# A nanobody against UPF0125 protein I596_2553

The target is UPF0125 protein I596_2553 from Rhodanobacteraceae, possibly a single domain of it: MAEPSIRVEIAYADAAHQFLAEHRFAAGTTLAQALEASEVDRICRITWRTLAVGVWSRQAAPDTVLADGDRIEIYRPLKADPKDARRRRAAKGKPPRQP

Starting nanobody, numbered sequentially along the chain: QVQLVESGGGLVQAGDSLRLSCAASGRTFSIERLGWFRQAPGKERERVASIRLDGNKTDYADSVKGRFTISRDNAKRTLYLQMNTLKPEDTAVYYCAAGNLFRLEYWGQGTQVTVSS

The two are predicted to dock like this:
Amino acid sequence: MAEPSIRVEIAYADAAHQFLAEHRFAAGTTLAQALEASEVDRICRITWRTLAVGVWSRQAAPDTVLADGDRIEIYRPLKADPKDARRRRAAKGKPPRQP
Amino acid sequence: QVQLVESGGGLVQAGDSLRLSCAASGRTFSIERLGWFRQAPGKERERVASIRLDGNKTDYADSVKGRFTISRDNAKRTLYLQMNTLKPEDTAVYYCAAGNLFRLEYWGQGTQVTVSS
């Protein structure tokens, strides 16, 4: 008899990387175990343990036990690129132009 | 940007059918995946069915396969869940969700389905 297995989709995207992959794992596999096995950190050049993660858009802890059909979502770092650039210009004291 | 409103829930007897509807409004052009999820009291939310809009690829939880059918009507911007042969274990709040392939950003308020034995 084959061991029970679960299907798990793993998703991550940022400006440089799009990662969407389905894996099969043993029943009882945790979120952390699945993400380590996926090599998502190496492929996307991230450190998932420093990022928010969820299962079907619900925040989840690394020790969460996965169920069949689960989707792990890794949320990209907060980037304020347009807003951060604007904040950096404001911090340099650039005066606003008046109409 | 996108609002989702579920309807069609209610109290039914085992063996009955229900059809849930999810009306979408707002800026739906970026939607690439939709789905139905449910949460029973004291349990975690689980996927019931999903559909990817590229090629209309559907996927179902094993517990509902053969009994539930996900479908959509693009002209009405509506997602459906046809639930046949309902069982008491199908009792839950059912949620519609939508988003891109990487994250389901938009969720409805939920509609209660109660199946009495």

All structures and changes in binding described here are predictions, not measurements.

1. The first variant makes the swaps Asp59Leu in CDR2 and Leu101Tyr in CDR3. Asp59 forms a salt bridge with the target's Arg7, while Leu101 rests against target Leu20 and hydrogen-bonds through its backbone to target Arg71. As long as these swaps are included, the binder is predicted to fall far short of the parent sequence, here the starting design. No reliable pose emerges. Leucine cannot pair with arginine, and tyrosine may be too bulky at 101.

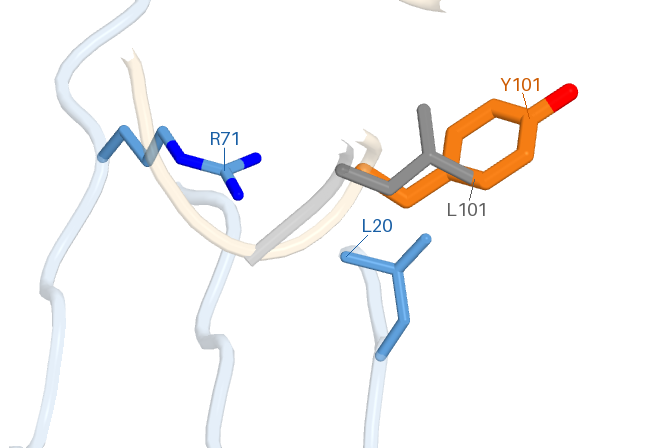
Leu101Tyr beside target Leu20 and Arg71, with the old side chain gray, the new one orange and target residues blue. These views use one predicted model apiece and draw its polar contacts as dashes; the description keeps to bonds found in a majority of the models.

2. Arg33Leu in CDR1 comes with Glu105Asp in CDR3. Arg33 pairs with the target's Glu9 and lies against its Trp56, but also sits near its like-charged Arg71; Glu105 has no lasting contact. Given these swaps, the model would expect greatly improved binding. Leu33 settles against Arg71, and Asp105 stays clear of the target. Relieving the repulsion plausibly outweighs the lost salt bridge, although neither swap is tested alone. Both enter the parent sequence.

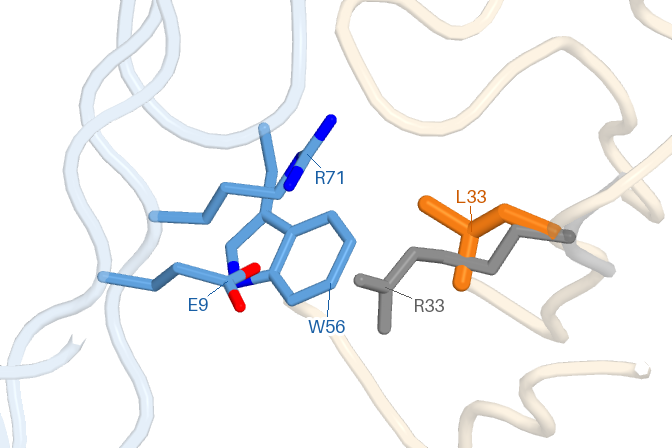
Arg33Leu with target Glu9, Trp56 and Arg71.

3. Ser30Gly and Leu34Met in CDR1 join Asn56Gly in CDR2 and Asn100Thr in CDR3. Of the old residues, only Asn100 reaches the target, grazing Arg71. Together the swaps weaken predicted binding. Thr100 makes the same light contact, but the binder's framework Arg45 loses a hydrogen bond to the backbone of target Ser57. The new glycines may loosen the loops. The parent sequence stays.

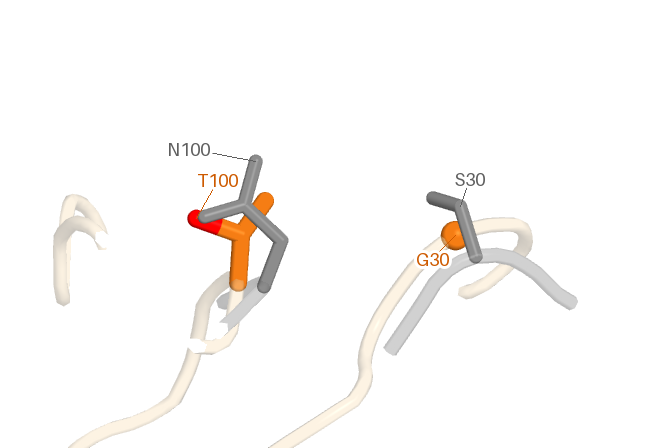
Asn100Thr and Ser30Gly, with no target residue near enough to draw.

4. This variant combines Phe29Asp in CDR1, Arg52Tyr in CDR2, Asn100Asp and Arg103Gly. Phe29 has no steady contact, Arg52 pairs with the target's Glu9, Asn100 brushes its Arg71, and Arg103 in CDR3 leans on its Tyr75. Carrying these swaps, the binder is predicted to bind far worse than the parent sequence, and they are dropped. The model cannot place it with confidence. Losing both the charge at 52 and the side chain at 103 is a likely cause.

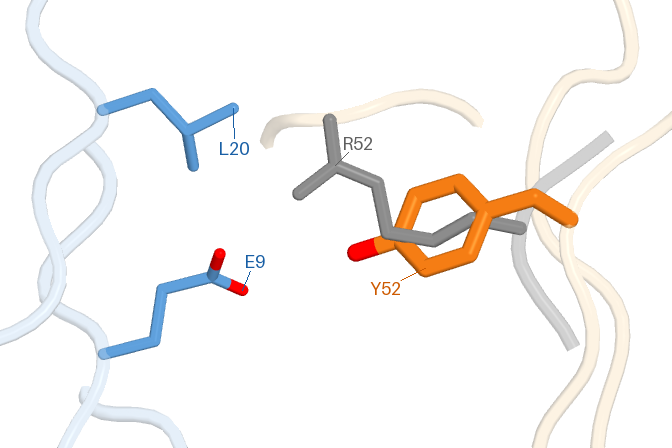
Arg52Tyr overlaid on the parent pose, near target Glu9 and Leu20.

5. Ser50Tyr enlarges a CDR2 residue that just reaches the target's Trp56. Phe102Tyr adds a hydroxyl to the CDR3 ring lying across target Ala11, Tyr12, Ala13 and Gln18. With both included, the binder is expected to underperform the parent sequence badly, so neither is kept. Tyr50 presses on Trp56 and Tyr102 retains the ring's neighbors, but the pose shifts. The added bulk may prevent the original fit.

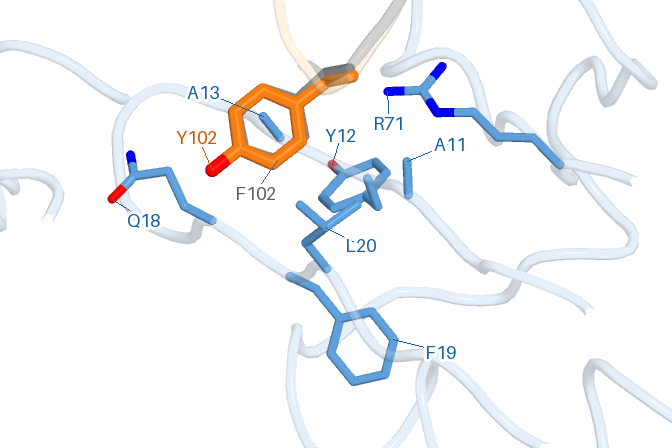
Phe102Tyr among target Ala11, Tyr12, Ala13 and Gln18.

6. Phe29Ser accompanies the CDR2 swaps Arg52Lys, Asp54Ala and Gly55Ala. Only Arg52 holds a steady contact, its salt bridge to the target's Glu9. Given this set, the model would expect improved binding. Lys52 preserves the bridge, and the others remain off the target. The binder's Phe102 gains a backbone hydrogen bond to target Arg71, while its Leu104 loses one to target Ser57. This trade does not clearly explain the gain. All four swaps are carried forward.

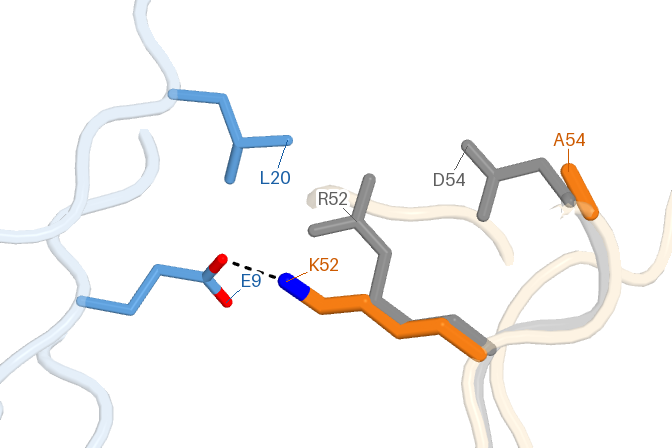
Arg52Lys and Asp54Ala, with target Glu9 and Leu20.

7. Leu33Gln is paired with Phe102Tyr. In the current parent sequence, Leu33 lightly touches the target's Trp56 and Arg71, while Phe102 covers its Tyr12, Ala13 and Gln18 and makes the backbone bond to Arg71. The pair sharply weakens predicted binding and is discarded. No dependable pose is found. Both swaps add polar groups, which may be costly to bury here.

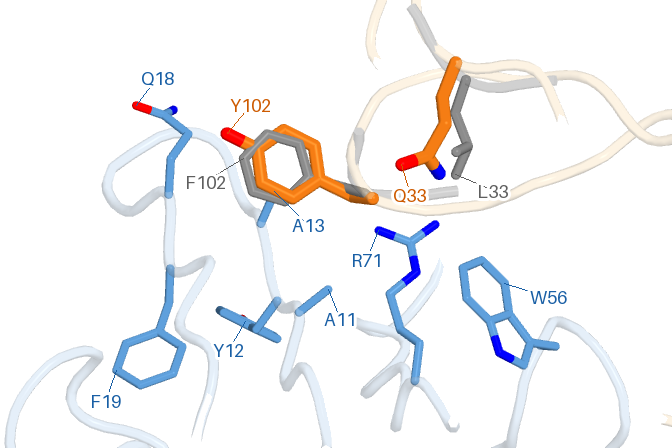
Phe102Tyr and Leu33Gln, with target Tyr12, Ala13, Gln18, Trp56 and Arg71.

8. Leu33Met and Arg103Lys conserve general character. Leu33 skims the target's Trp56 and Arg71; Arg103 contacts its Tyr75 and Gln98, hydrogen-bonding to the latter. Carrying both, the binder is modelled to bind worse than the parent sequence, which stands. Met33 lies against Trp56, and Lys103 keeps Tyr75 but loses Gln98. Binder Leu104 regains its bond to Ser57, yet framework Glu44 and Arg45 lose contacts with target Ser57 and Arg58. A looser hold on that loop may account for the decline.

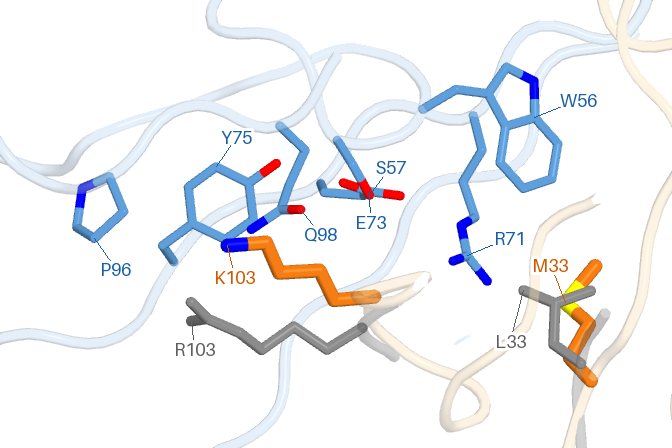
Arg103Lys and Leu33Met, with target Trp56, Arg71, Tyr75 and Gln98.

9. The swaps are Lys52Phe, Asp59Asn, Leu101Ala and Phe102Leu. Lys52 and Asp59 pair with the target's Glu9 and Arg7, Leu101 meets its Leu20, and Phe102 covers the patch around its Tyr12. With these included, the binder is predicted to trail the parent sequence by a wide margin, and none is kept. Its placement becomes uncertain, probably because the charges vanish just as the hydrophobic side chains of CDR3 shrink.

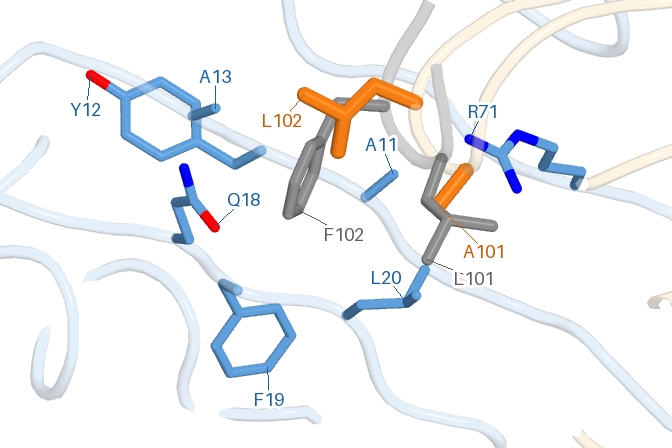
Phe102Leu and Leu101Ala, with target Tyr12, Gln18, Leu20 and Arg71.

10. Lys52His and Asp59Val alter only the CDR2 residues that bridge to the target's Glu9 and Arg7. Given these swaps, the model would expect greatly diminished binding. His52 only grazes Glu9, and Val59 only grazes target Gly69. A new hydrogen bond from the binder's Arg47 to the Gly69 backbone apparently cannot replace the salt bridges. With CDR3 unchanged, this points to the importance of the charged pair. The parent sequence is retained.

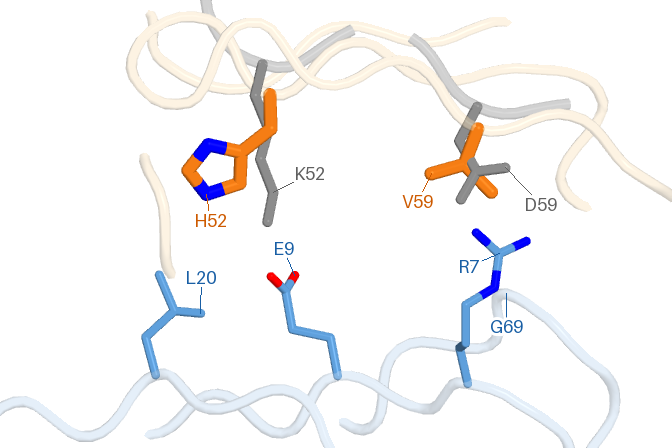
Lys52His and Asp59Val, with target Arg7, Glu9 and Gly69.

11. Leu33Lys joins Leu101Phe, Arg103Ile and Leu104Tyr in CDR3. On the target, Leu33 brushes Trp56 and Arg71, Leu101 meets Leu20 and Arg71, Arg103 reaches Tyr75 and Gln98, and Leu104 rests on Trp56. The combination severely weakens predicted binding and is set aside. There is no trustworthy pose to inspect. Lysine may restore the repulsion with Arg71, and the aromatic rings may crowd sites that fit leucine.

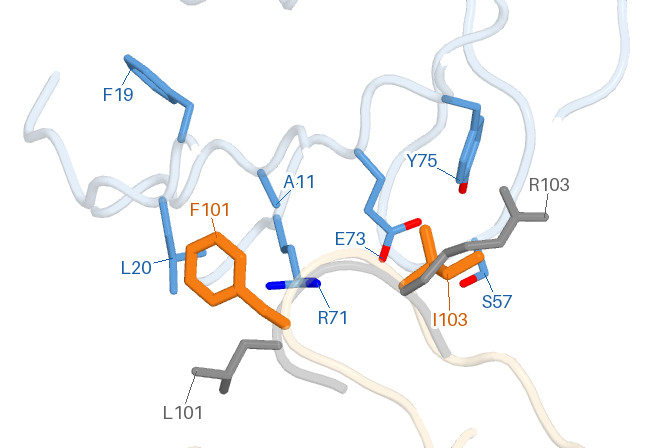
Arg103Ile and Leu101Phe overlaid on the parent pose, with target Leu20, Arg71 and Tyr75.

12. Asn100His and Arg103Leu replace a faint contact with the target's Arg71 and the residue engaging its Tyr75 and Gln98. Carrying them, the binder is predicted to bind much worse than the parent sequence, which remains in place. The pose moves, His100 has no steady partner, and Leu103 retains only Tyr75. Binder Arg45 also loses its backbone bond to target Arg58. Hydrophobic contact alone may not substitute for arginine's reach and hydrogen bonding.

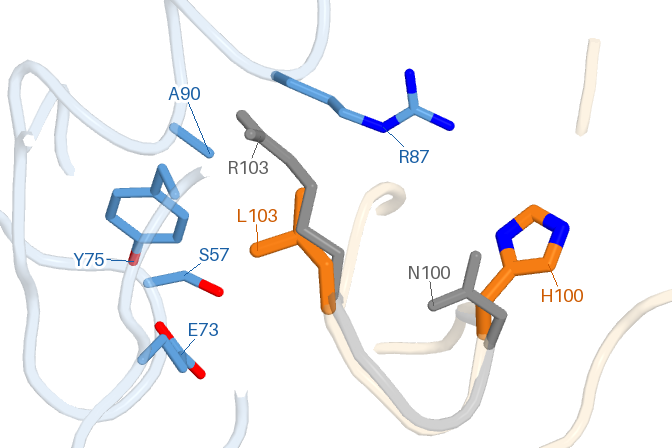
Arg103Leu and Asn100His, with the old binder overlaid on the new pose, near target Ser57, Glu73 and Tyr75.

13. Lys57Asn in CDR2 comes with Asn100Gln, Leu101Met and Phe102Glu. Lys57 pairs with the target's Glu22 but lies near its Arg7. Asn100 grazes target Arg71, while Leu101 and Phe102 bond to it and cover the surface around target Leu20 and Tyr12. With these swaps included, the binder is expected to fall well below the parent sequence, and they are not adopted. No pose is convincing. A carboxylate on the largely nonpolar patch under Phe102 is the likeliest liability.

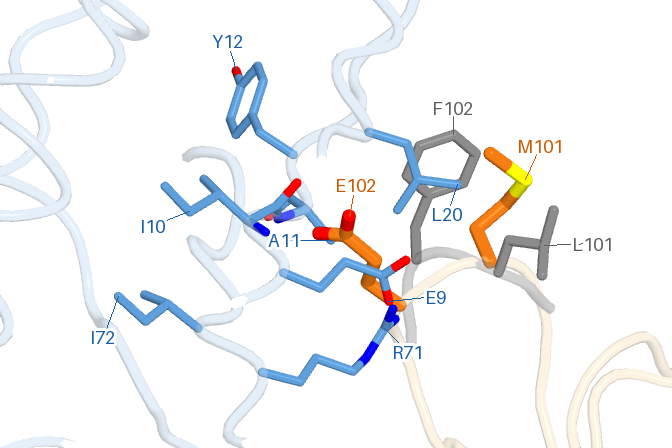
Phe102Glu and Leu101Met overlaid on the parent pose, with target Ala11, Tyr12, Leu20 and Arg71.

14. Leu34Met is combined with Asn100Asp. Leu34 makes no steady contact, and Asn100 sits at the fringe of the target's Arg71. Given this pair, the model would expect improved binding. The contacts are essentially unchanged, though a negative charge near Arg71 may help. Each swap appeared earlier in a poorer variant, so a group's result need not apply to each member. Both join the parent sequence.

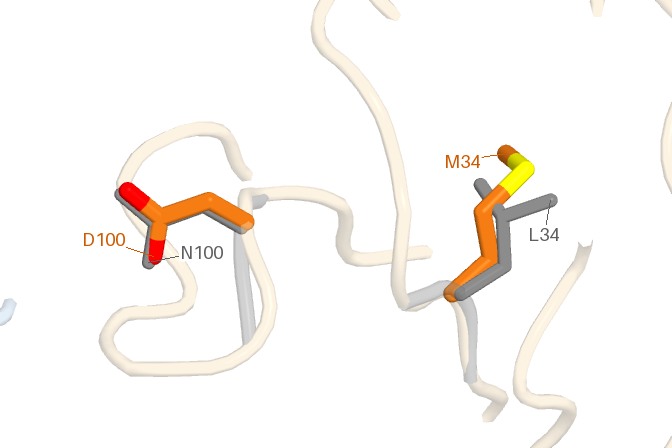
Asn100Asp and Leu34Met, with the old binder overlaid on the new pose and no target residue near enough to draw.

15. Leu33Ser and Leu104Ile change the leucines resting on the target's Arg71 and Trp56, respectively. They greatly weaken predicted binding and are rejected. Ser33 has no lasting contact, while Ile104 keeps Trp56 and gains a backbone bond to target Ser57. The pose shifts, and binder Glu44 and Arg45 lose contacts with target Ser57 and Arg58. A gap at 33 or the different branching at 104 could unseat the binder.

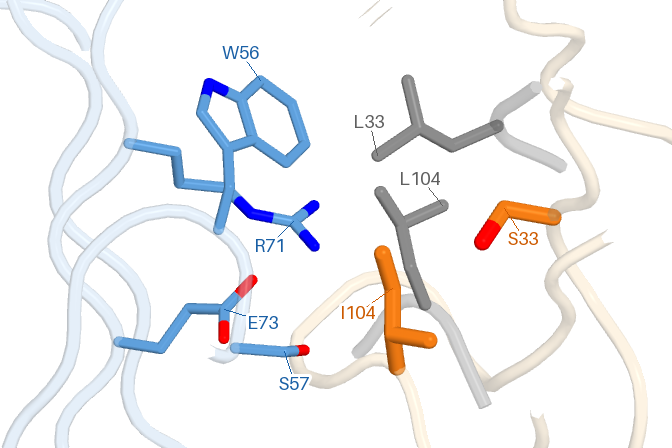
Leu104Ile and Leu33Ser, with target Trp56, Ser57 and Arg71.

16. Ser30Gly changes a residue away from the target, and Lys52Tyr replaces the salt-bridge partner of target Glu9. Carrying both, the binder is predicted to bind far worse than the parent sequence, so neither is retained. Tyr52 lies against Glu9 and hydrogen-bonds to it. Binder Lys57 pairs with target Glu22, but Phe102 loses target Ala11. A neutral hydrogen bond seems a poor replacement for the charge pair, although Gly30 may contribute.

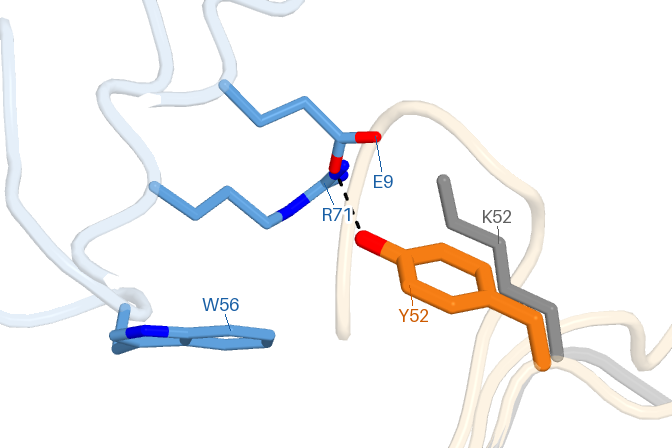
Lys52Tyr with target Glu9, Trp56 and Arg71.

The best design is variant 14, predicted to bind far better than the start. It carries Phe29Ser, Arg33Leu, Leu34Met, Arg52Lys, Asp54Ala, Gly55Ala, Asn100Asp and Glu105Asp.

Final sequence: QVQLVESGGGLVQAGDSLRLSCAASGRTSSIELMGWFRQAPGKERERVASIKLAANKTDYADSVKGRFTISRDNAKRTLYLQMNTLKPEDTAVYYCAAGDLFRLDYWGQGTQVTVSS

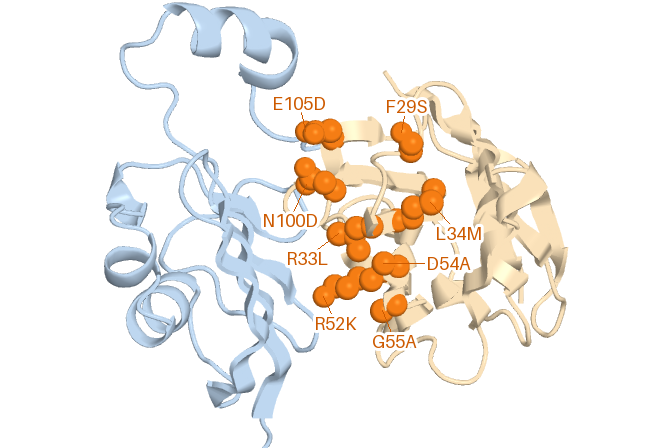
The final complex, with the target pale blue, the binder pale orange and side chains that differ from the start as orange spheres.

The predictions favor a binder that matches the charges on the target's strands: lysine or arginine at 52 for Glu9, and aspartate at 59 for Arg7. Beside target Arg71 they favor leucine at 33 and accept aspartate at 100. In CDR3, Leu101 meets target Leu20, Phe102 covers Ala11, Tyr12, Ala13 and Gln18, and both backbones bond to Arg71, while Arg103 rests on Tyr75. The target's loop from Trp56 to Arg58 is held by binder Leu104 and Ser50 together with framework Phe37, Glu44, Arg45, Arg47 and Trp107.

The predictions disfavor neutralizing 52 or 59, placing a positive or polar side chain at 33, adding bulk at 50, and replacing the residues from 101 to 104, even conservatively. Because every variant combines swaps, these preferences are inferred from patterns across the variants.